Our target is an SH3b domain-containing protein from Streptomyces. The site we are looking at spans strands and loops, and it mixes acidic side chains with aromatic and other nonpolar ones.

Here is the target's sequence: MITAPSAGAVTNPKCNLDEPDQTYYKIKTNNVNLRKGPATSYGSLGQLTKGTKFTYYCTKTYPTPVWWYGKVTSGAHKGVTGWVRSDYVTY

And here is our starting minibinder, 83 residues long: NLTLKDIINIYKKAKSANEAVRIVYRELKKQSPENYRKLAKDLSIYIEKLKKEAGGEPTEEESLFIAFLERILRHIKRKLAAQ

A model of the two together, with the target as the first chain:
């Protein structure tokens, strides 16, 4: 039996590059919008502060800028999934 | 030792960028910290070159390849920072 793909991968239909591991990052600066979709035209679910923990799931790589889909795991928006620009995230 | 050329070849031969990421991550588990540092340097240089060549509006294909390489670079840097 071929083993199934990793069950840990979380996807979104708007992503075209998935993270096979659960990878933990954090928000690099204050006032980062957590967006409903992978562009500034999508509404904000709220703003994240520097150091907010973020679990990265997958990427929309085109058009630029690149957007990451993931889950906020600390702070006021804990448990919320959404999109952040990849350049506002660090490890 | 895994090289930048190997990473590019994995991407070209894989069924998808997602498959290429999985293969590279598996190969990276076998590499020394010294090779991680070399790969980080080589990837950084190559990504900057690709961005310059693509200009301000890369094609979808260029964007996917660049994002793949950046994903690998961030993975390497995250692992180095955890040491």
């Amino acid at each position: 039996m071929i083993t199934a793909p990793s069950a840990g991968a979380v996807t979104n239909p708007k992503c075209n590059l998935d993270e096979p591991d659960q990878t933990y990052y954090k928000i690099k600066t204050n006032n980062v919008n957590l967006r409903k979709g992978p562009a500034t035209s999508y509404g904000s679910l709220g703003q994240l502060t520097k150091g907010t923990k973020f679990t990265y799931y997958c990427t929309k790589t085109y058009p630029t800028p690149v957007w990451w889909y993931g889950k906020v795991t600390s702070g006021a928006h804990k448990g919320v999934t959404g999109w952040v620009r990849s350049d506002y995230v660090t490890y | 030792n895994l090289t930048l050329k190997d990473i590019i070849n994995i991407y070209k031969k894989a069924k998808s960028a997602n498959e290429a990421v999985r293969i590279v991550y598996r190969e990276l588990k076998k590499q020394s910290p010294e090779n991680y540092r070399k790969l980080a340097k080589d990837l950084s240089i190559y990504i900057e070159k690709l961005k310059k060549e693509a200009g301000g509006e890369p094609t979808e294909e260029e964007s996917l390849f660049i994002a793949f390489l950046e994903r690998i670079l961030r993975h390497i840097k995250r692992k180095l920072a955890a040491q």

The binder meets the site mainly through its second and fourth helices. Every structure and every effect on binding that follows is computed, and none is measured.

## Design 1: E60A+F68Q

We begin in the binder's fourth helix, where Glu60 rests against target Tyr62 and Phe68 grazes target Leu17. Note that E60A+F68Q is expected to weaken the complex greatly. No reliable bound arrangement emerges, so we have no new contacts to inspect and cannot blame either replacement alone. The start remains the running best.

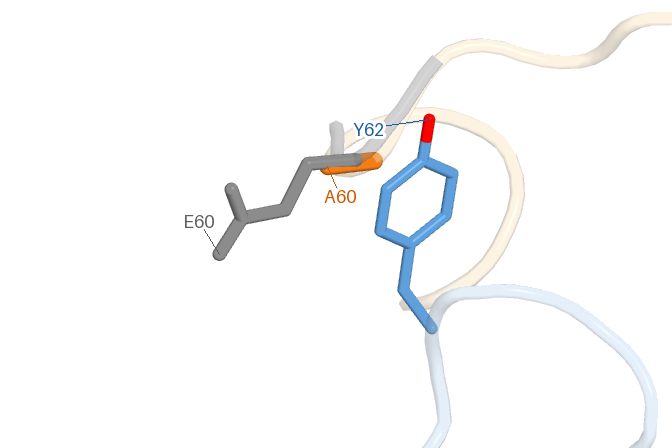
Here is E60A beside target Tyr62, with the old side chain gray, the new one orange and the target blue. Dashes in these pictures mark polar contacts in a single prediction; the text follows the consensus of the predictions, so the two can differ.

## Design 2: H75R+R78I

Farther along that helix, His75 brushes target Asp21, and Arg78 lies against target Thr23 and Tyr91. The predicted affinity conferred by H75R+R78I exceeds that of the running best, so we keep both. Arg75 makes a salt bridge to target Asp21, while Ile78 contacts target Tyr25 and Tyr91. The charge pairing, the nonpolar packing or both could explain the gain.

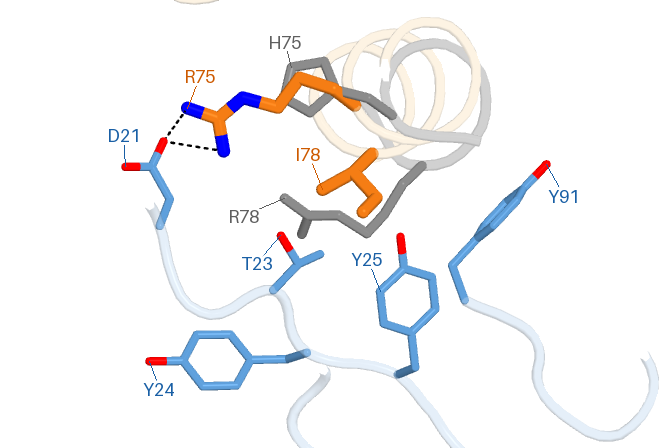
R78I and H75R appear with target Asp21, Thr23, Tyr25 and Tyr91.

## Design 3: S63Y+K77F

Binder Ser63 touches target Tyr62, and binder Lys77 touches target Tyr91. The S63Y+K77F variant may well bind less tightly than the running best, according to the prediction. Both new rings keep those partners, and Tyr63 reaches target Thr64, which binder Pro58 no longer touches. Perhaps the added bulk disturbs the fit. We keep neither.

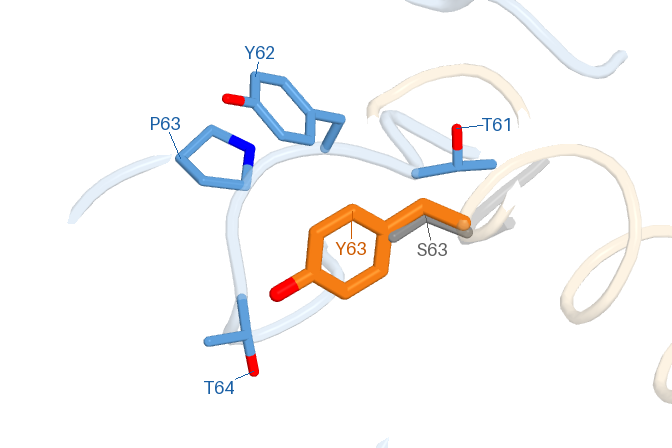
S63Y is shown by the target loop from Thr61 to Thr64.

## Design 4: S63H

Now binder Ser63, beside target Tyr62, changes by itself. Introduced into the running best, S63H produces essentially no net change in predicted binding. The histidine hydrogen-bonds to the backbone of target Thr61 and contacts target Thr61, Tyr62 and Thr64. Binder Glu57 gains a bond to that last residue's backbone, while binder Pro58 loses touch with it. These changes may cancel, and serine stays.

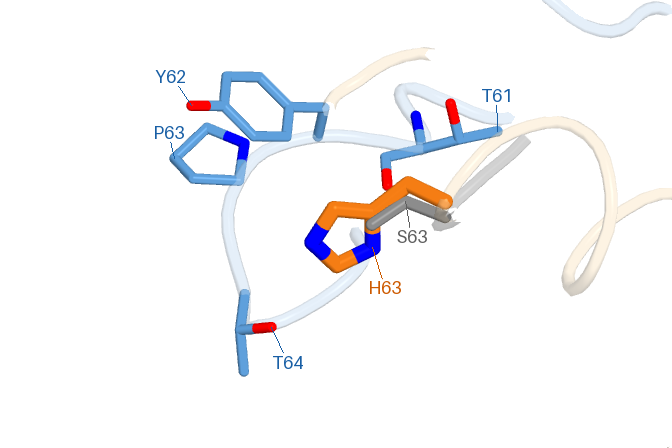
S63H is shown with target Thr61, Tyr62 and Thr64.

## Design 5: A67V

One helical turn along, binder Ala67 sits against target Thr61. A67V is expected to strengthen the complex, and we carry it forward. Valine keeps that contact and also reaches target Val66. This is a lone replacement, so it earns the credit: its branched side chain probably fills nonpolar space that alanine leaves open.

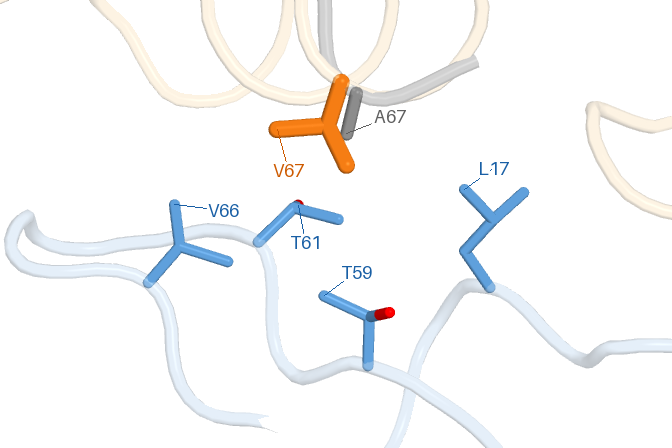
A67V appears among target Leu17, Thr59, Thr61 and Val66.

## Design 6: S63Q

We return to binder Ser63 and its neighbor, target Tyr62. The computed affinity with S63Q roughly equals that of the running best. Glutamine adds packing and a backbone hydrogen bond at target Thr61, but binder Leu64 comes off target Leu17. A new hydrogen bond must repay the cost of shedding water, which may be why this one buys little. We retain serine.

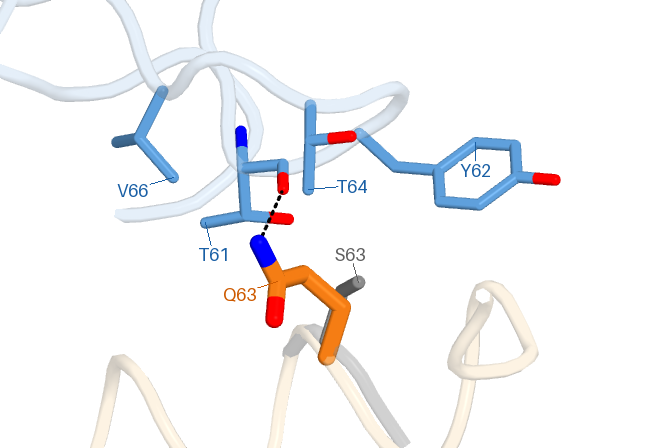
S63Q is drawn with target Thr61, Tyr62, Thr64 and Val66.

## Design 7: S63Q+E70Q

Here the same replacement is paired with one at binder Glu70, which has no lasting contact with the target. By prediction, the S63Q+E70Q variant may well bind as tightly as the running best. Gln63 again bonds to the target's Thr61 backbone, while binder Pro58 and Leu64 lose their packing. Gln70 finds no steady partner, so the charge there seems unimportant. Neither is kept.

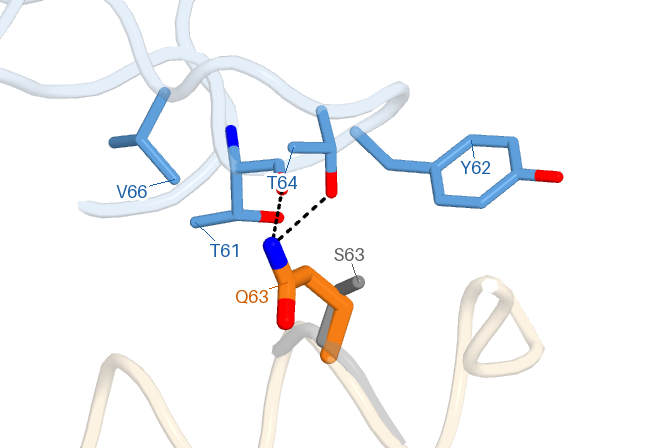
S63Q, from this pair, appears with target Thr61, Tyr62, Thr64 and Val66.

## Design 8: T59G

The binder's Thr59 lies in the loop before the fourth helix, just skimming target Tyr62. Introduced into the running best, T59G produces no appreciable change in modelled binding. Glycine is equally peripheral, although binder Ser63 gains a bond to the backbone of target Thr61. The threonine side chain probably contributes little, and we leave it in place.

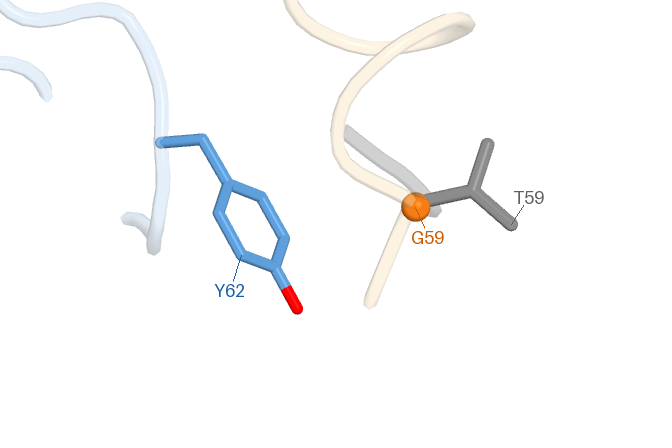
T59G is shown near target Tyr62.

## Design 9: Y25E

Over in the second helix, the binder's own Tyr25 hydrogen-bonds to target Glu19 and lies across target Glu19, Pro20 and Asp21. Note that Y25E is expected to weaken the complex. Glutamate brings a negative charge close to target Asp21, and contacts shift elsewhere, with binder Arg71 letting go of target Tyr25 and Tyr56. Repulsion and the missing ring are both plausible costs, so tyrosine stays.

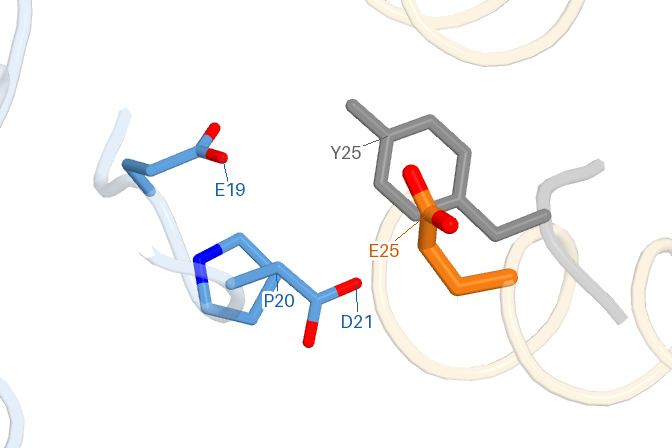
Y25E appears with target Glu19, Pro20 and Asp21.

## Design 10: F65R+R71M

In the fourth helix, binder Phe65 has no regular target partner. Binder Arg71 forms a salt bridge with target Glu19, hydrogen-bonds to target Thr23 and Tyr25, and leans on target Tyr56. The predicted affinity conferred by F65R+R71M exceeds that of the running best, and both go forward.

Met71 nestles against target Leu17, Glu19 and Tyr56. Binder Val67 now reaches target Leu17, and binder Arg74 engages target Tyr25 and Tyr91, though binder Arg22 eases off target Pro20. A flexible, nonpolar side chain may seat the helix better. Arg65 makes no steady target contact either, but we cannot exclude an indirect contribution.

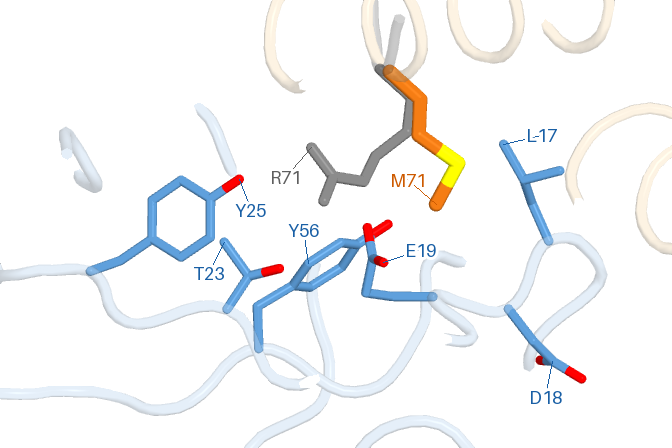
R71M is shown among target Leu17, Glu19, Thr23, Tyr25 and Tyr56.

## Design 11: N18Q+M71E

Binder Asn18, in the second helix, hydrogen-bonds to the backbone and side chain of target Asp18, and binder Met71 has the packing we just saw. The N18Q+M71E variant is predicted to bind far less tightly than the running best, and we discard it. It cannot be placed on the target with confidence. Glu71 might repel target Glu19, or Gln18 might be too long for the original bonds.

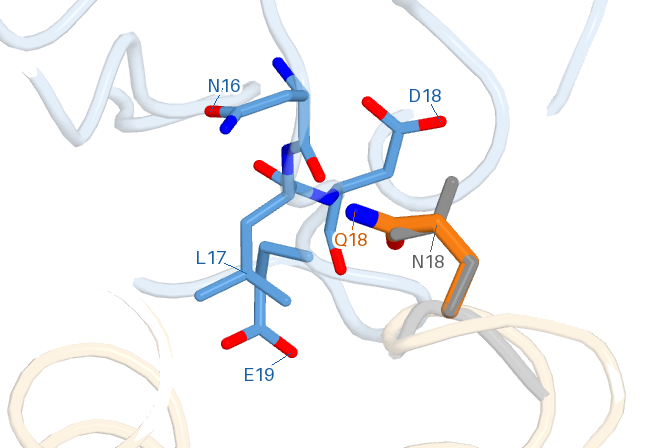
N18Q, laid onto the earlier design's pose, appears with target Asn16 through Glu19.

## Design 12: V21A+R75V

Binder Val21 rests on target Pro20, and binder Arg75 pairs with target Asp21. Introduced into the running best, V21A+R75V leaves computed binding about level. Alanine still reaches the proline, but Val75 merely grazes target Glu19. Binder Phe68 takes over from Leu64 and Val67 against target Leu17. The salt bridge thus looks dispensable here, though we adopt neither replacement.

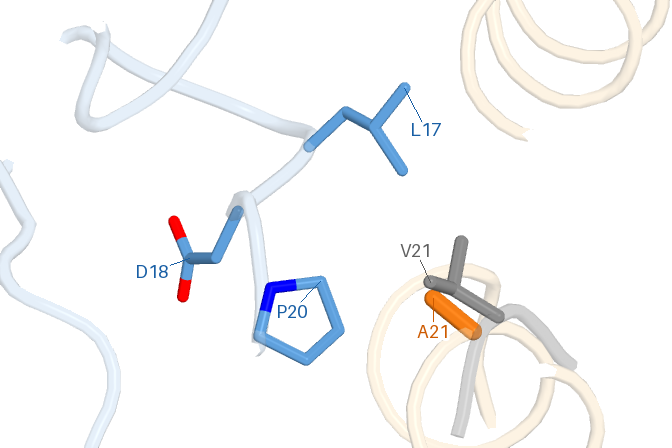
V21A is drawn with target Leu17, Asp18 and Pro20.

## Design 13: M71K+I76V

Binder Met71 contacts target Leu17, Glu19 and Tyr56, while binder Ile76 has no consistent partner. M71K+I76V is expected to leave the complex about as strong as before. Lys71 packs against target Leu17, forms a salt bridge with target Glu19, and hydrogen-bonds to the target's Tyr56 and Asp18 backbone. Val76 stays uninvolved. The polar bonds may just offset the cost of burying a charge, and the running best stands.

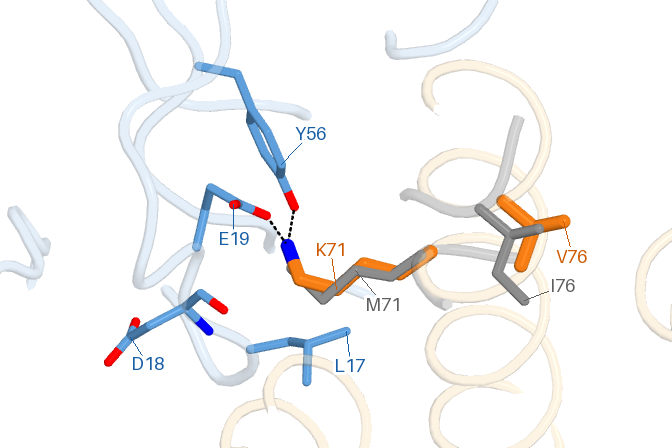
M71K and I76V appear with target Leu17, Asp18, Glu19 and Tyr56.

## Design 14: A17L+R22K

On the binder's second helix, Ala17 lightly touches target Leu17, and Arg22 lightly touches target Pro20. The modelled affinity conferred by A17L+R22K trails that of the running best, so we drop both. Lys22 remains marginal. The new leucine presses on target Leu17, but binder Leu64 and Val67 lose that residue, and binder Met71 loses target Tyr56. Possibly the leucine crowds out the fourth helix.

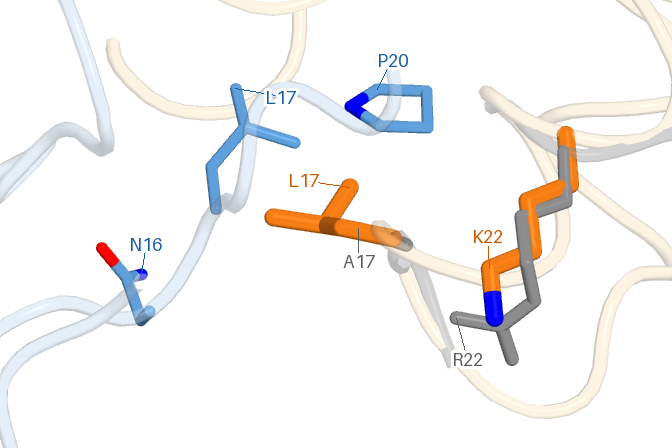
A17L and R22K are shown with target Asn16, Leu17 and Pro20.

## Design 15: N18E

Recall that binder Asn18 hydrogen-bonds to target Asp18. Taken alone, N18E is predicted to bind far less tightly than the running best. Glutamate still touches the aspartate, but the hydrogen bonds vanish and like charges now face each other. Exchanging a hydrogen-bond donor for an acid is the likely cause, and we keep asparagine.

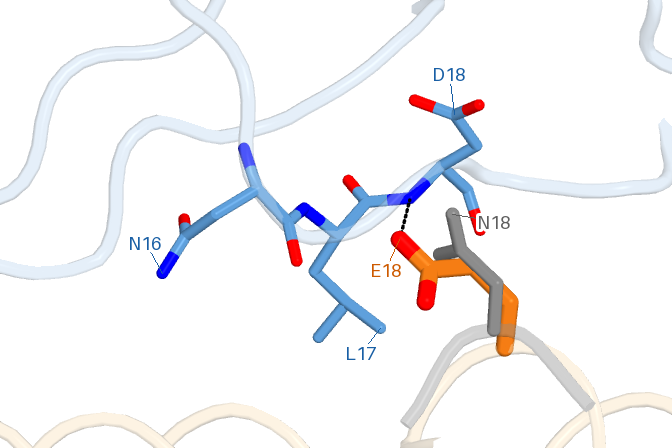
N18E appears with target Asn16, Leu17 and Asp18.

## Design 16: S63A+R75H

Binder Ser63 lies against target Tyr62, and binder Arg75 has its salt bridge to target Asp21. Introduced into the running best, S63A+R75H produces no real change in expected binding. Alanine preserves the tyrosine contact, while histidine scarcely reaches the aspartate. Neither the hydroxyl nor the bridge appears essential, and the running best is unchanged.

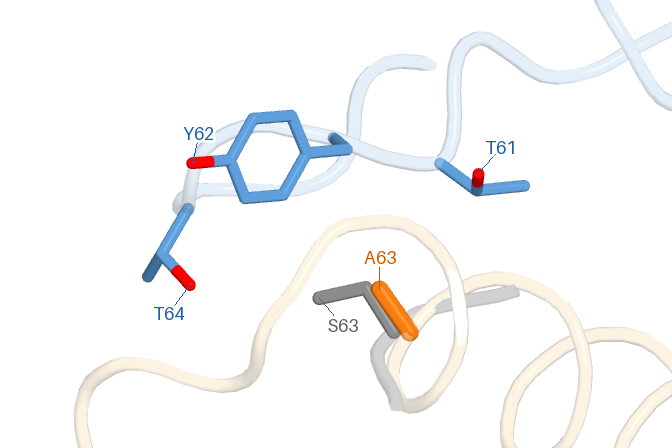
S63A is drawn with target Thr61, Tyr62 and Thr64.

## Design 17: F68V+R75W

Binder Phe68 only brushes target Leu17, and binder Arg75 again starts paired with target Asp21. F68V+R75W is expected to leave the strength of the complex roughly unchanged. Val68 settles against target Leu17 as binder Leu64 withdraws. Trp75 hydrogen-bonds to target Asp21, and binder Lys29 supplies a salt bridge there. These look like even trades, and we keep neither replacement.

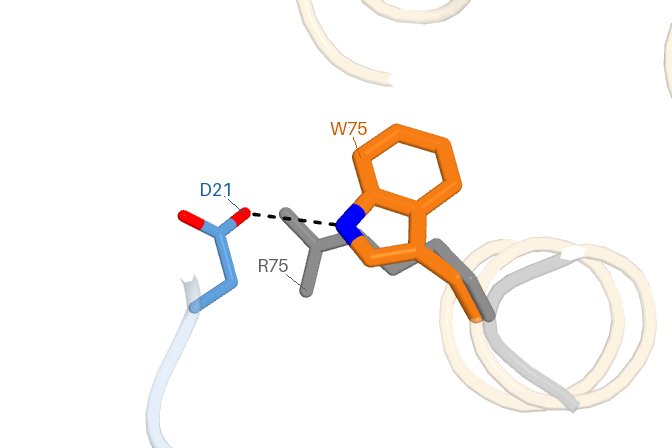
R75W is shown beside target Asp21.

## What this target wants

Our best overall is design 10, which carries F65R+A67V+R71M+H75R+R78I. It is predicted to bind far better than the start, with a confidently modelled interface.

Here is its sequence: NLTLKDIINIYKKAKSANEAVRIVYRELKKQSPENYRKLAKDLSIYIEKLKKEAGGEPTEEESLRIVFLEMILRRIKIKLAAQ

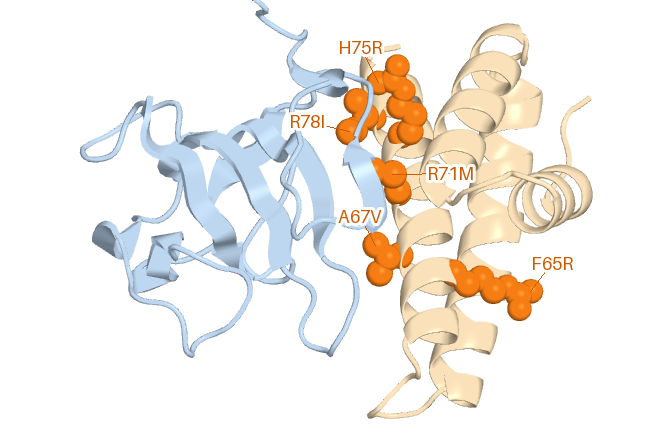
The whole final complex shows the target in pale blue, the binder in pale orange and the side chains that differ from the start as orange spheres.

So what do the predictions favor? On the binder's second helix, they favor neutral hydrogen-bond donors facing the target's acidic stretch: Asn18 at target Asp18, and Tyr25 across target Glu19, Pro20 and Asp21. Glutamate is the thing to avoid at both positions, especially 18.

On the fourth helix, they favor moderately sized nonpolar side chains. Val67, against target Leu17, Thr61 and Val66, is the clearest case. Met71 by target Tyr56 and Ile78 by target Tyr91 fit that picture, though each arrives with a second replacement. Position 71 also accommodates lysine, while an acid there is suspect. Binder Glu60 on target Tyr62 and binder Arg74 among target Tyr25, Trp68 and Tyr91 extend the interface, but neither is tested alone.

Binder positions 63 and 75 tolerate several side chains, and extra polar contacts there need not improve predicted binding. Be wary of added bulk, however: the pairs placing leucine at binder position 17, or aromatic rings at 63 and 77, both fare worse. The predictions favor filling available space while preserving the packing around it.